Side-chain swaps in a minibinder against UPF0147 protein MsAm2_02490

The target is UPF0147 protein MsAm2_02490 from Methanosarcinaceae archaeon Am2.

Target sequence: MATDEYNETIAQCVMELDMIANDTSVPRNIRRSVTEIISILQNDNQELFLRATSGLSILSDVSSDPNLPMHTGTLIWSILGKLETIPPEV

Starting binder: SSSPTVTLEQVRELLLGFLERQKKRYSKIGDETAEKIIAALDEVVYVLENTDDPKEWIEVIRKALSVIDPGDILYKLLKRMLRQLEILEAQQ

Here is the predicted structure of the unmutated complex.
């Protein structure tokens, strides 16, 4: 079903964000923000589009942090792209 | 468990949190354009806090979009939420 595809997209984003959260070369404030995004994306009490949009909102703030390492920025850009594909609930 | 549905209250909560962060971002810029954007966002916040009608929310968000750069994250996320609001309104 289409919903299963979007749940898989969320799970992939969480896996990638978890790599950032455990990367000690990433500043602590960024790792904490990424951990918050993971919690938002895994909140089964919210609809997928709302989880994705809330995650996009915070992740875009992270992507503009001047202390963001370049390798992490590339991964964040990819994750933003994946979250953008989750459509509104009909 | 079954998929949750989107409610106006959930949209309100997400938008209010997002708009607060965006107003802080633009207040750091501090130029005339940023002031116009902040004023537009204040109007959106007022309507979100004082009405429960998705038609009114759609109208004020469309007005705010007219002063925001389409390439900016603020525009993109407001546009995403507008699409959800349009679906909710059509289902009334």
């Amino acid at each position: 079903m289409a919903t299963d595809e979007y749940n898989e997209t969320i799970a992939q984003c969480v896996m990638e964000l978890d790599m950032i959260a455990n990367d000690t070369s990433v500043p602590r404030n960024i790792r904490r923000s990424v951990t918050e995004i993971i919690s938002i994306l895994q909140n089964d009490n919210q609809e997928l589009f709302l989880r994705a949009t809330s995650g996009l909102s915070i992740l875009s703030d992270v992507s503009s942090d001047p202390n963001l390492p370049m390798h992490t920025g590339t991964l964040i850009w990819s994750i933003l792209g994946k979250l953008e594909t989750i459509p509104p609930e009909v | 468990s079954s998929s949750p549905t989107v409610t106006l209250e959930q949209v309100r909560e997400l938008l209010l949190g997002f708009l607060e962060r965006q107003k802080k971002r633009y207040s750091k810029i501090g130029d005339e354009t940023a002031e116009k954007i902040i004023a537009a966002l204040d109007e959106v916040v007022y309507v979100l806090e004082n009405t429960d009608d998705p038609k009114e929310w759609i109208e004020v968000i469309r007005k705010a979009l007219s002063v925001i750069d389409p390439g900016d994250i603020l525009y993109k996320l407001l546009k995403r939420m507008l699409r959800q609001l349009e679906i909710l309104e059509a289902q009334q």

All structures and effects described here come from computation, and none has been measured in the lab.

1. The first candidate swaps arginine 80 to methionine and glutamine 91 to isoleucine, both in binder helix 4. In predicted binding, it is far inferior to the parent sequence (the best so far, here the starting binder). Arg80 lies against target Phe49 and Leu56 and hydrogen-bonds to Thr53 and the backbone of Glu84 and Ile86, while Gln91 only grazes target Val90. The candidate cannot be placed reliably. Methionine's inability to supply those hydrogen bonds is a likely cause, though the swaps are not separated.

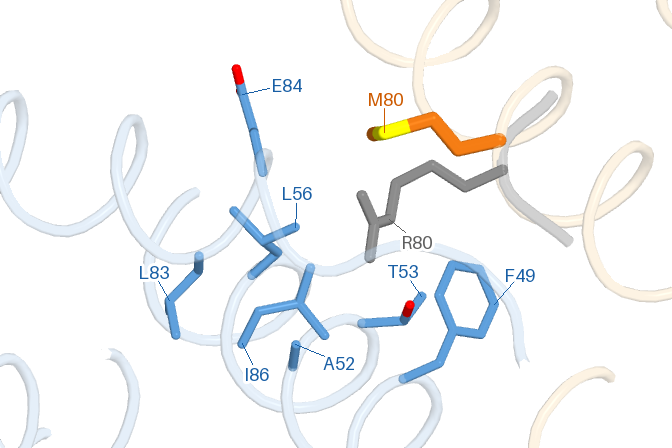
Arginine 80 (gray) to methionine (orange), overlaid on the parent pose, with target residues including Phe49, Thr53, Glu84 and Ile86 in blue. The close-ups each come from a single predicted structure, whose polar contacts are dashed; the text goes by what most predictions agree on, which may be fewer bonds.

2. Valine 6 to phenylalanine, in the binder's N-terminal loop, appears to impair modelled binding severely. Val6 nestles against target Glu47, Leu50 and Glu89, with a backbone hydrogen bond to Glu89. No convincing complex emerges with phenylalanine, perhaps because the ring is too large for that space.

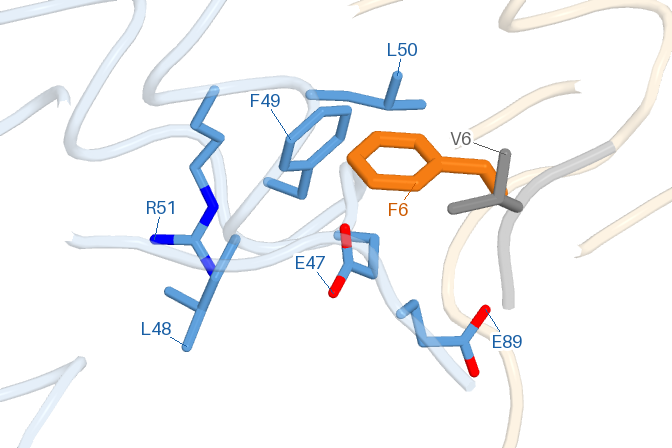
Valine 6 to phenylalanine, overlaid on the parent pose, near target Glu47, Leu50 and Glu89.

3. With glutamine 10 to glutamate, in helix 1, the interface is predicted to bind better. Both side chains rest on target Leu50, so the contacts do not explain the gain from adding a charge at nearly constant size. Glu10 joins the parent sequence.

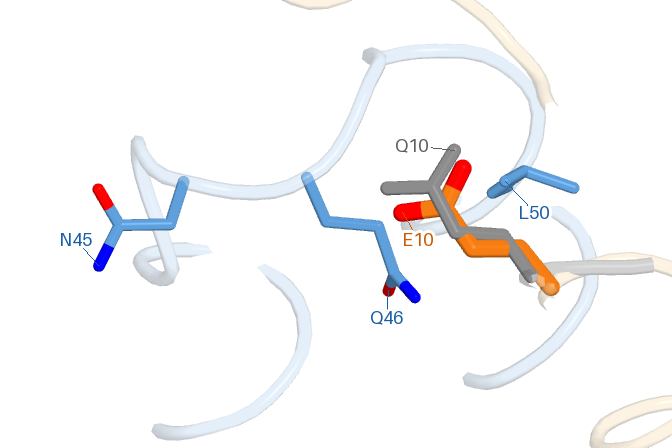
Glutamine 10 to glutamate, with target Asn45, Gln46 and Leu50.

4. Swapping valine 6 to arginine in the loop and methionine 81 to tyrosine in helix 4 gives a binder expected to be far inferior to the parent sequence. Arg6 holds none of valine's contacts with target Glu47, Leu50 and Glu89, whereas Tyr81 still meets Thr53. Binder Pro4 also leaves target Asn45 and Gln46, and target Leu50 trades binder Glu10 for Val11 and Gln84. This suggests a displaced loop, but either swap could contribute.

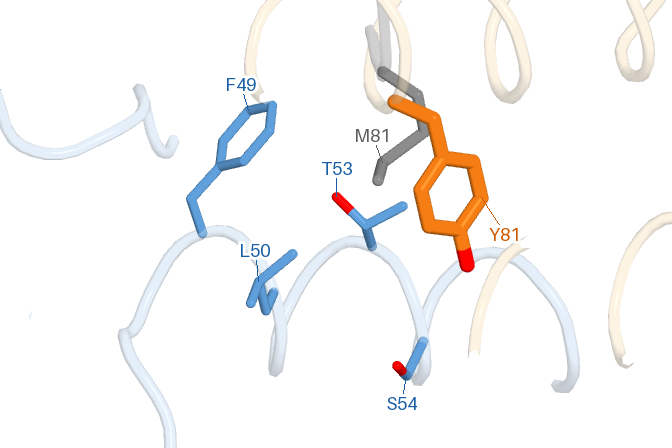
Methionine 81 to tyrosine, with target Phe49, Leu50, Thr53 and Ser54.

5. Threonine 5 to tryptophan, in the same loop, appears to weaken predicted binding greatly. Thr5 only brushes target Glu47 and Glu89, yet the candidate has no dependable bound arrangement. So little contact cannot explain the loss, although a bulky indole might disturb the neighboring binder residues Pro4 and Val6.

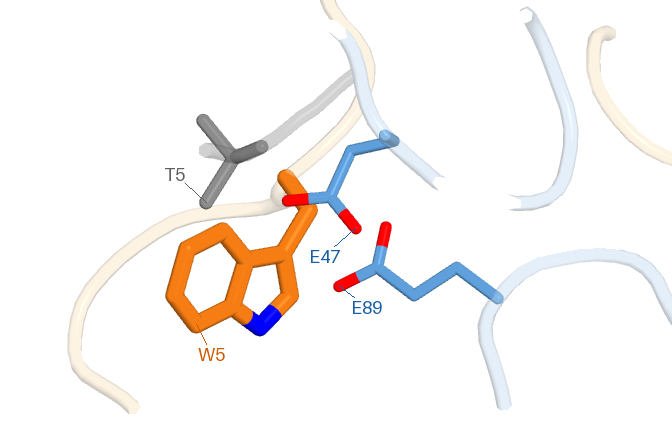
Threonine 5 to tryptophan, beside target Glu47 and Glu89.

6. For the lysine 76 to arginine candidate, changed in helix 4, the modelled interface binds better. Lys76 has no lasting partner, while Arg76 forms a salt bridge with target Glu84. The charge is the same, so the guanidinium group's reach and geometry probably make the difference. Binder Phe18 also picks up target Ser57, and binder Gln84 picks up target Glu89. Arg76 is carried forward.

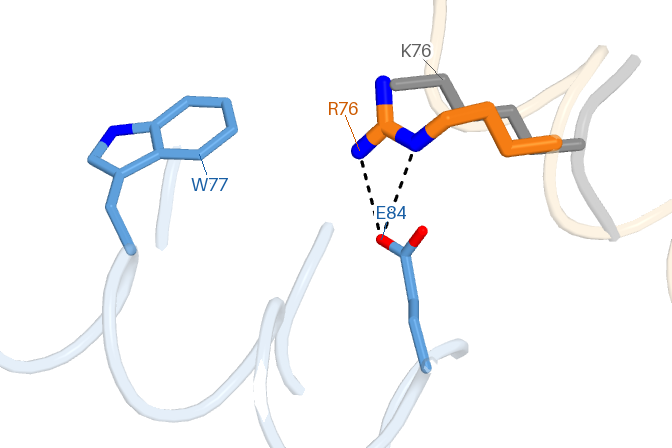
Lysine 76 to arginine, with target Trp77 and Glu84.

7. In computed binding, valine 6 to phenylalanine plus isoleucine 87 to valine leaves the binder far behind the parent sequence. Val6 ties the loop to target Glu47, Leu50 and Glu89, and Ile87, late in helix 4, covers target Pro88, Glu89 and Val90. The new contacts are uncertain. Phe6 was already damaging alone in candidate 2, so this says little about Val87.

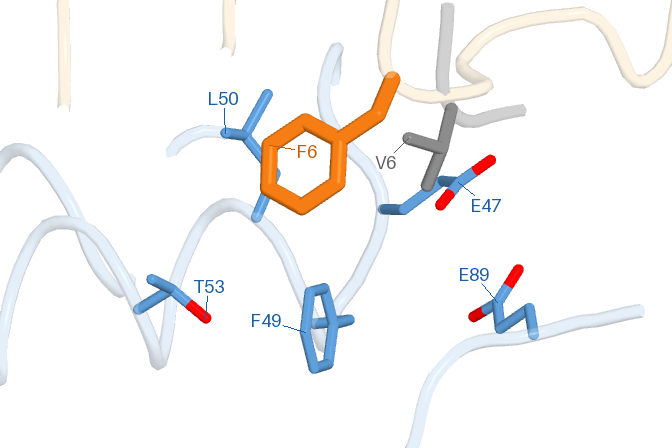
Valine 6 to phenylalanine, with target Glu47, Phe49, Leu50 and Glu89.

8. Leucine 77 to methionine, in helix 4, appears to reduce predicted binding. Leu77 sits on target Thr53 and Ser57. Met77 keeps both and adds Leu56, while binder Thr5 loses target Glu89. Touching more residues is no guarantee of a better fit, and the flexible methionine may cost more to hold in place than branched leucine.

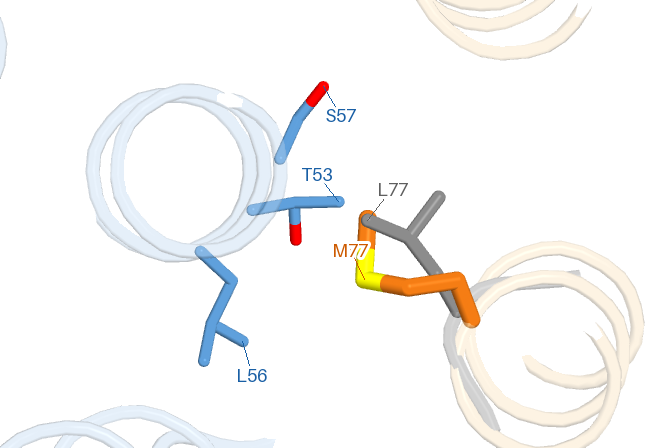
Leucine 77 to methionine, with target Thr53, Leu56 and Ser57.

9. With phenylalanine 18 to histidine in helix 1 and isoleucine 73 to leucine in helix 4, the interface is expected to bind better. His18 keeps a ring against target Ser57 and adds a hydrogen bond to it. Leu73 retains isoleucine's contact with target Ser60 and also reaches the hydrophobic Trp77 and Leu80. Both changes make chemical sense, but neither can be credited alone. Elsewhere, binder Leu14 gains target Leu50 and binder Arg83 gains target Pro88, while binder Thr5 and Val6 release target Glu89. Both swaps enter the parent sequence.

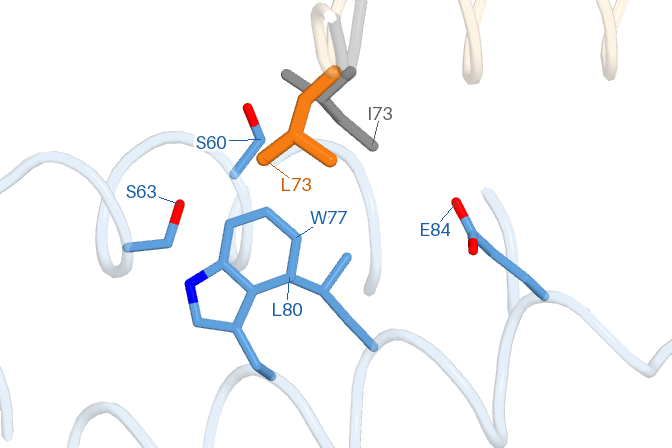
Isoleucine 73 to leucine, with target Ser60, Trp77 and Leu80.

10. Arginine 21 to tyrosine in helix 1, together with leucine 73 to asparagine, makes the binder far inferior in modelled binding. Arg21 hydrogen-bonds to target Ser57 and pairs with Asp61, and Leu73 leans on target Ser60, Trp77 and Leu80. No trustworthy docked structure results. Tyrosine cannot form the salt bridge and asparagine is a poor match for a greasy patch, so either may be responsible.

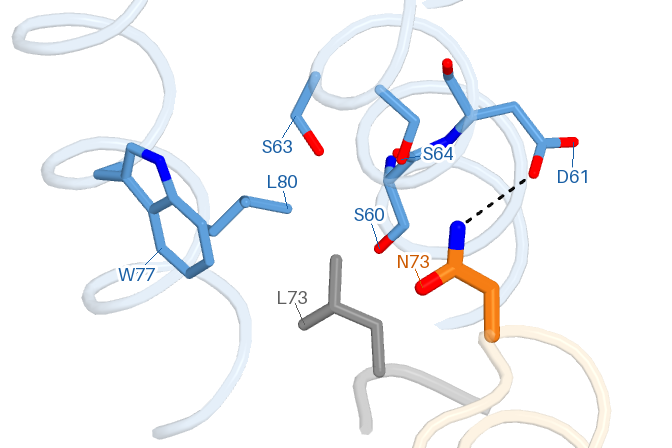
Leucine 73 to asparagine, with target Ser60, Asp61, Trp77 and Leu80.

11. Leucine 77 to phenylalanine with arginine 80 to isoleucine appears to impair computed binding heavily. Phe77 stays on target Thr53 and Ser57, and Ile80 touches target Phe49 and Glu84, but neither retains Leu56. Arginine's hydrogen bonds to target Thr53 and the Glu84 and Ile86 backbone vanish. These losses plausibly outweigh gains nearby, such as a hydrogen bond from binder Gln84 to the target's Glu89 backbone.

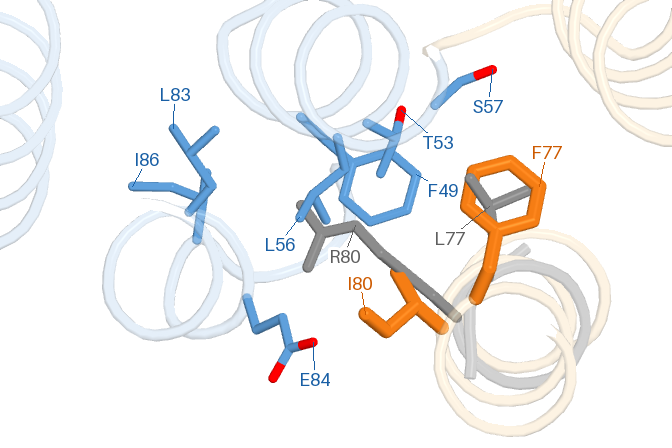
Arginine 80 to isoleucine and leucine 77 to phenylalanine, with target Phe49, Thr53, Leu56, Ser57 and Glu84.

12. For the proline 4 to valine candidate, the predicted interface binds about the same. In the binder's loop, Pro4 spans target Asn45, Gln46 and Glu47, and Val4 keeps the latter two. Another compact nonpolar residue seems to be enough here. The parent sequence retains proline.

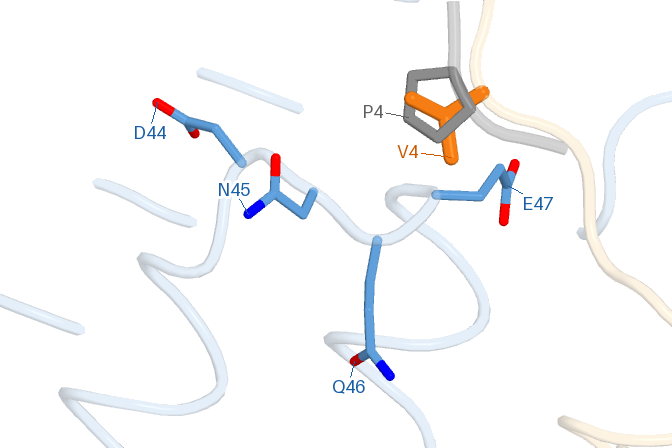
Proline 4 to valine, along target Asp44, Asn45, Gln46 and Glu47.

13. Proline 4 to asparagine plus leucine 14 to tyrosine, in helix 1, is predicted to make a much poorer binder than the parent sequence. Asn4 gives up proline's hold on the target's Asn45 to Glu47 stretch, merely skimming Glu47 and Glu89. Tyr14 keeps target Thr53 and Ser54 but trades Leu50 for Ser57. Binder Leu77 and Met81 leave target Thr53, and binder Glu10 comes near the like-charged target Glu47. The helices may be seated differently, and a new hydrogen bond from binder Gln22 to target Asp61 does not compensate.

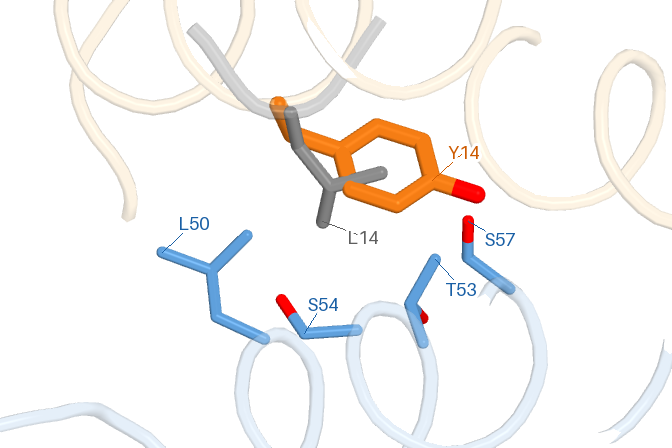
Leucine 14 to tyrosine, with target Leu50, Thr53, Ser54 and Ser57.

14. Methionine 81 to glutamate appears to cut modelled binding sharply. Met81 lies against target Thr53 in the middle of the interface, and with glutamate the binder finds no well-defined placement. Burying a carboxylate without a positive partner is the likely penalty.

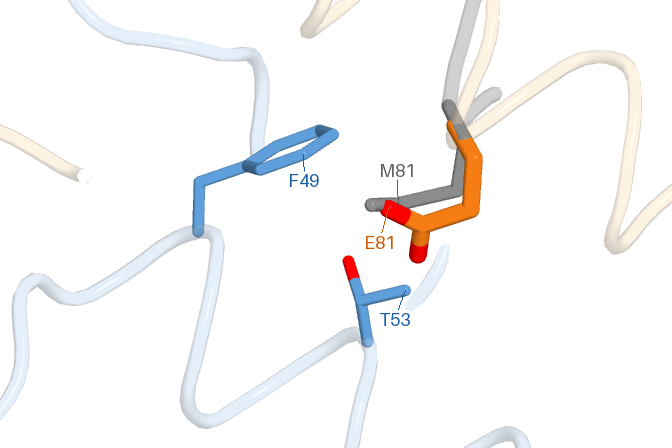
Methionine 81 to glutamate, overlaid on the parent pose, near target Phe49 and Thr53.

15. With arginine 25 to phenylalanine in helix 1 and arginine 80 to threonine, the interface is computed to bind far worse. Arg25 hardly reaches target Ser64, whereas Arg80 bridges the target's Thr53 helix and its Glu84 and Ile86 backbone. The candidate's position on the target is unresolved. Threonine is probably too short for that bridge, though Phe25 may share the blame.

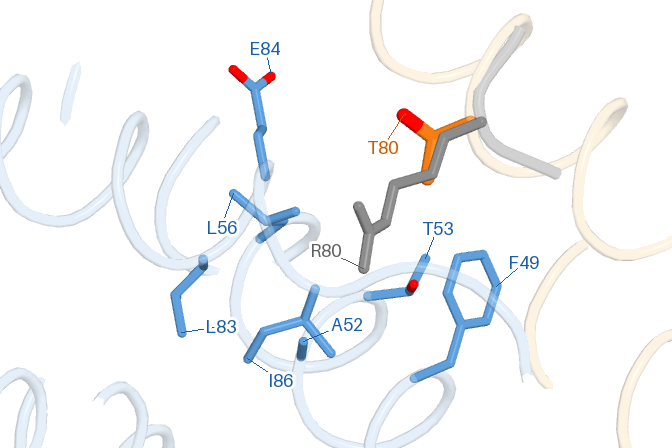
Arginine 80 to threonine, overlaid on the parent pose, near target Phe49, Thr53, Glu84 and Ile86.

16. In expected binding, glutamine 84 to glutamate plus isoleucine 87 to valine, both in helix 4, makes the binder far inferior. In the parent sequence, Gln84 rests on target Phe49, and Ile87 on target Pro88 and Val90. No reliable complex is available to compare. The new charge might repel target Glu89, and the shorter valine might cover the target's tail less well.

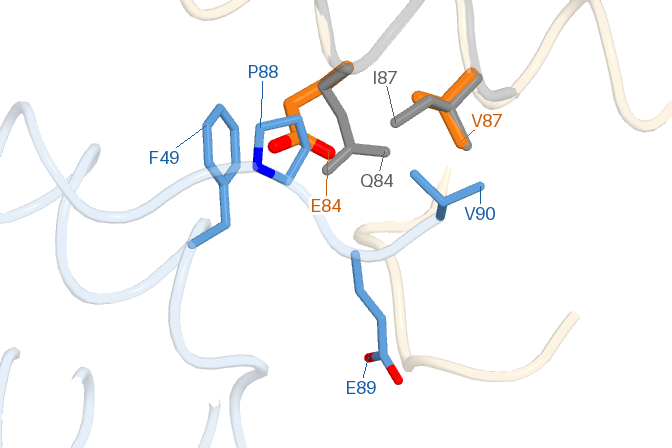
Isoleucine 87 to valine and glutamine 84 to glutamate, with target Phe49, Pro88, Glu89 and Val90.

17. Glutamate 10 to tyrosine appears to damage predicted binding badly. Tyr10 keeps target Leu50 and adds Gln46. Some new contacts form elsewhere, but binder Pro4 loses target Glu47, and binder Leu14 and Leu77 both lose target Thr53. The large ring may shift the binder at the expense of its central packing.

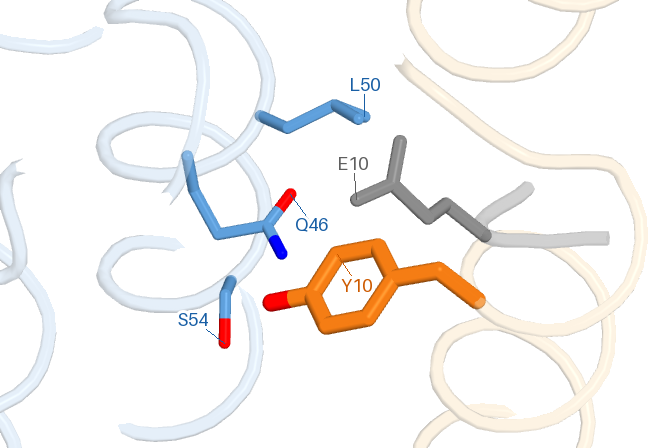
Glutamate 10 to tyrosine, with target Gln46, Leu50 and Ser54.

18. For the methionine 81 to valine candidate, the modelled interface binds much as before. Val81 scarcely reaches methionine's partner, target Thr53, and binder Leu14 loses target Leu50, while binder Val6 and Gln84 gain hydrogen bonds to target Glu89. Set beside candidate 14, this suggests that nonpolar character matters more than length here. The parent sequence keeps Met81.

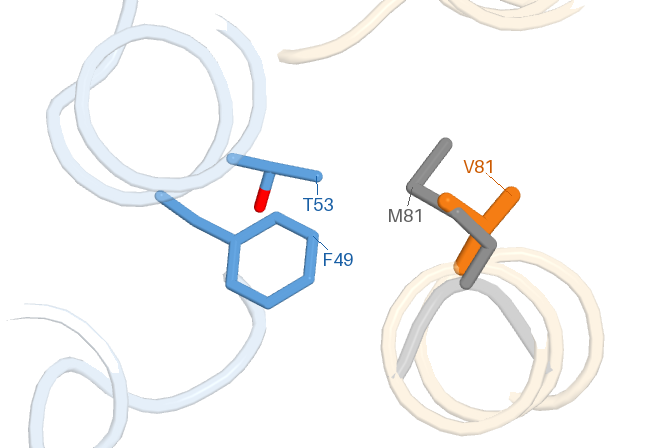
Methionine 81 to valine, with target Phe49 and Thr53.

The best design overall is candidate 9, which carries glutamine 10 to glutamate, phenylalanine 18 to histidine, isoleucine 73 to leucine and lysine 76 to arginine. It is predicted to bind far better than the starting binder, with a confidently modelled interface.

Final sequence: SSSPTVTLEEVRELLLGHLERQKKRYSKIGDETAEKIIAALDEVVYVLENTDDPKEWIEVIRKALSVIDPGDLLYRLLKRMLRQLEILEAQQ

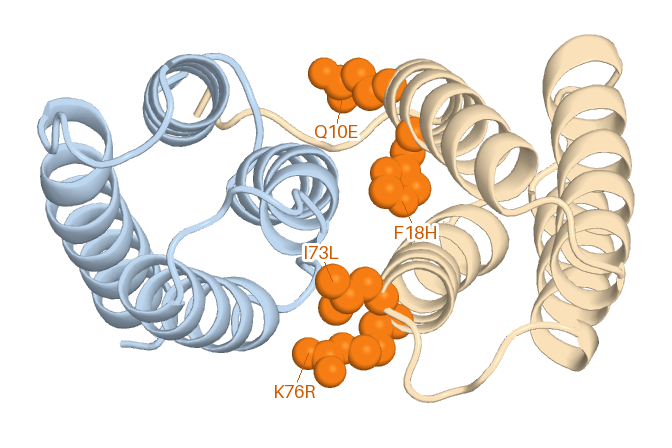
The whole final complex, with the target pale blue, the binder pale orange and the side chains changed from the start as orange spheres.

For this target, the predictions favor a nonpolar center on binder helices 1 and 4, supported by well-placed arginines. Leu14, Leu77 and methionine or valine at 81 cover the target helix around Thr53. Arg80 hydrogen-bonds to target Thr53 and nearby backbone, and Arg21 and Arg76 pair with target Asp61 and Glu84 respectively. Of these arginines only Arg76 is tested alone, but every candidate lacking either of the others fares far worse.

Around that center, the models favor glutamate at binder position 10 and, as a pair, His18 against target Ser57 and Leu73 against target Trp77 and Leu80. Binder Gln84 and Ile87 are best left on target Phe49 and the Pro88 tail, and the binder's loop suits compact residues: proline or valine at 4, threonine at 5 and valine at 6. The predictions argue against large aromatics at binder positions 5, 6 and 10, methionine at 77 and a negative charge at 81.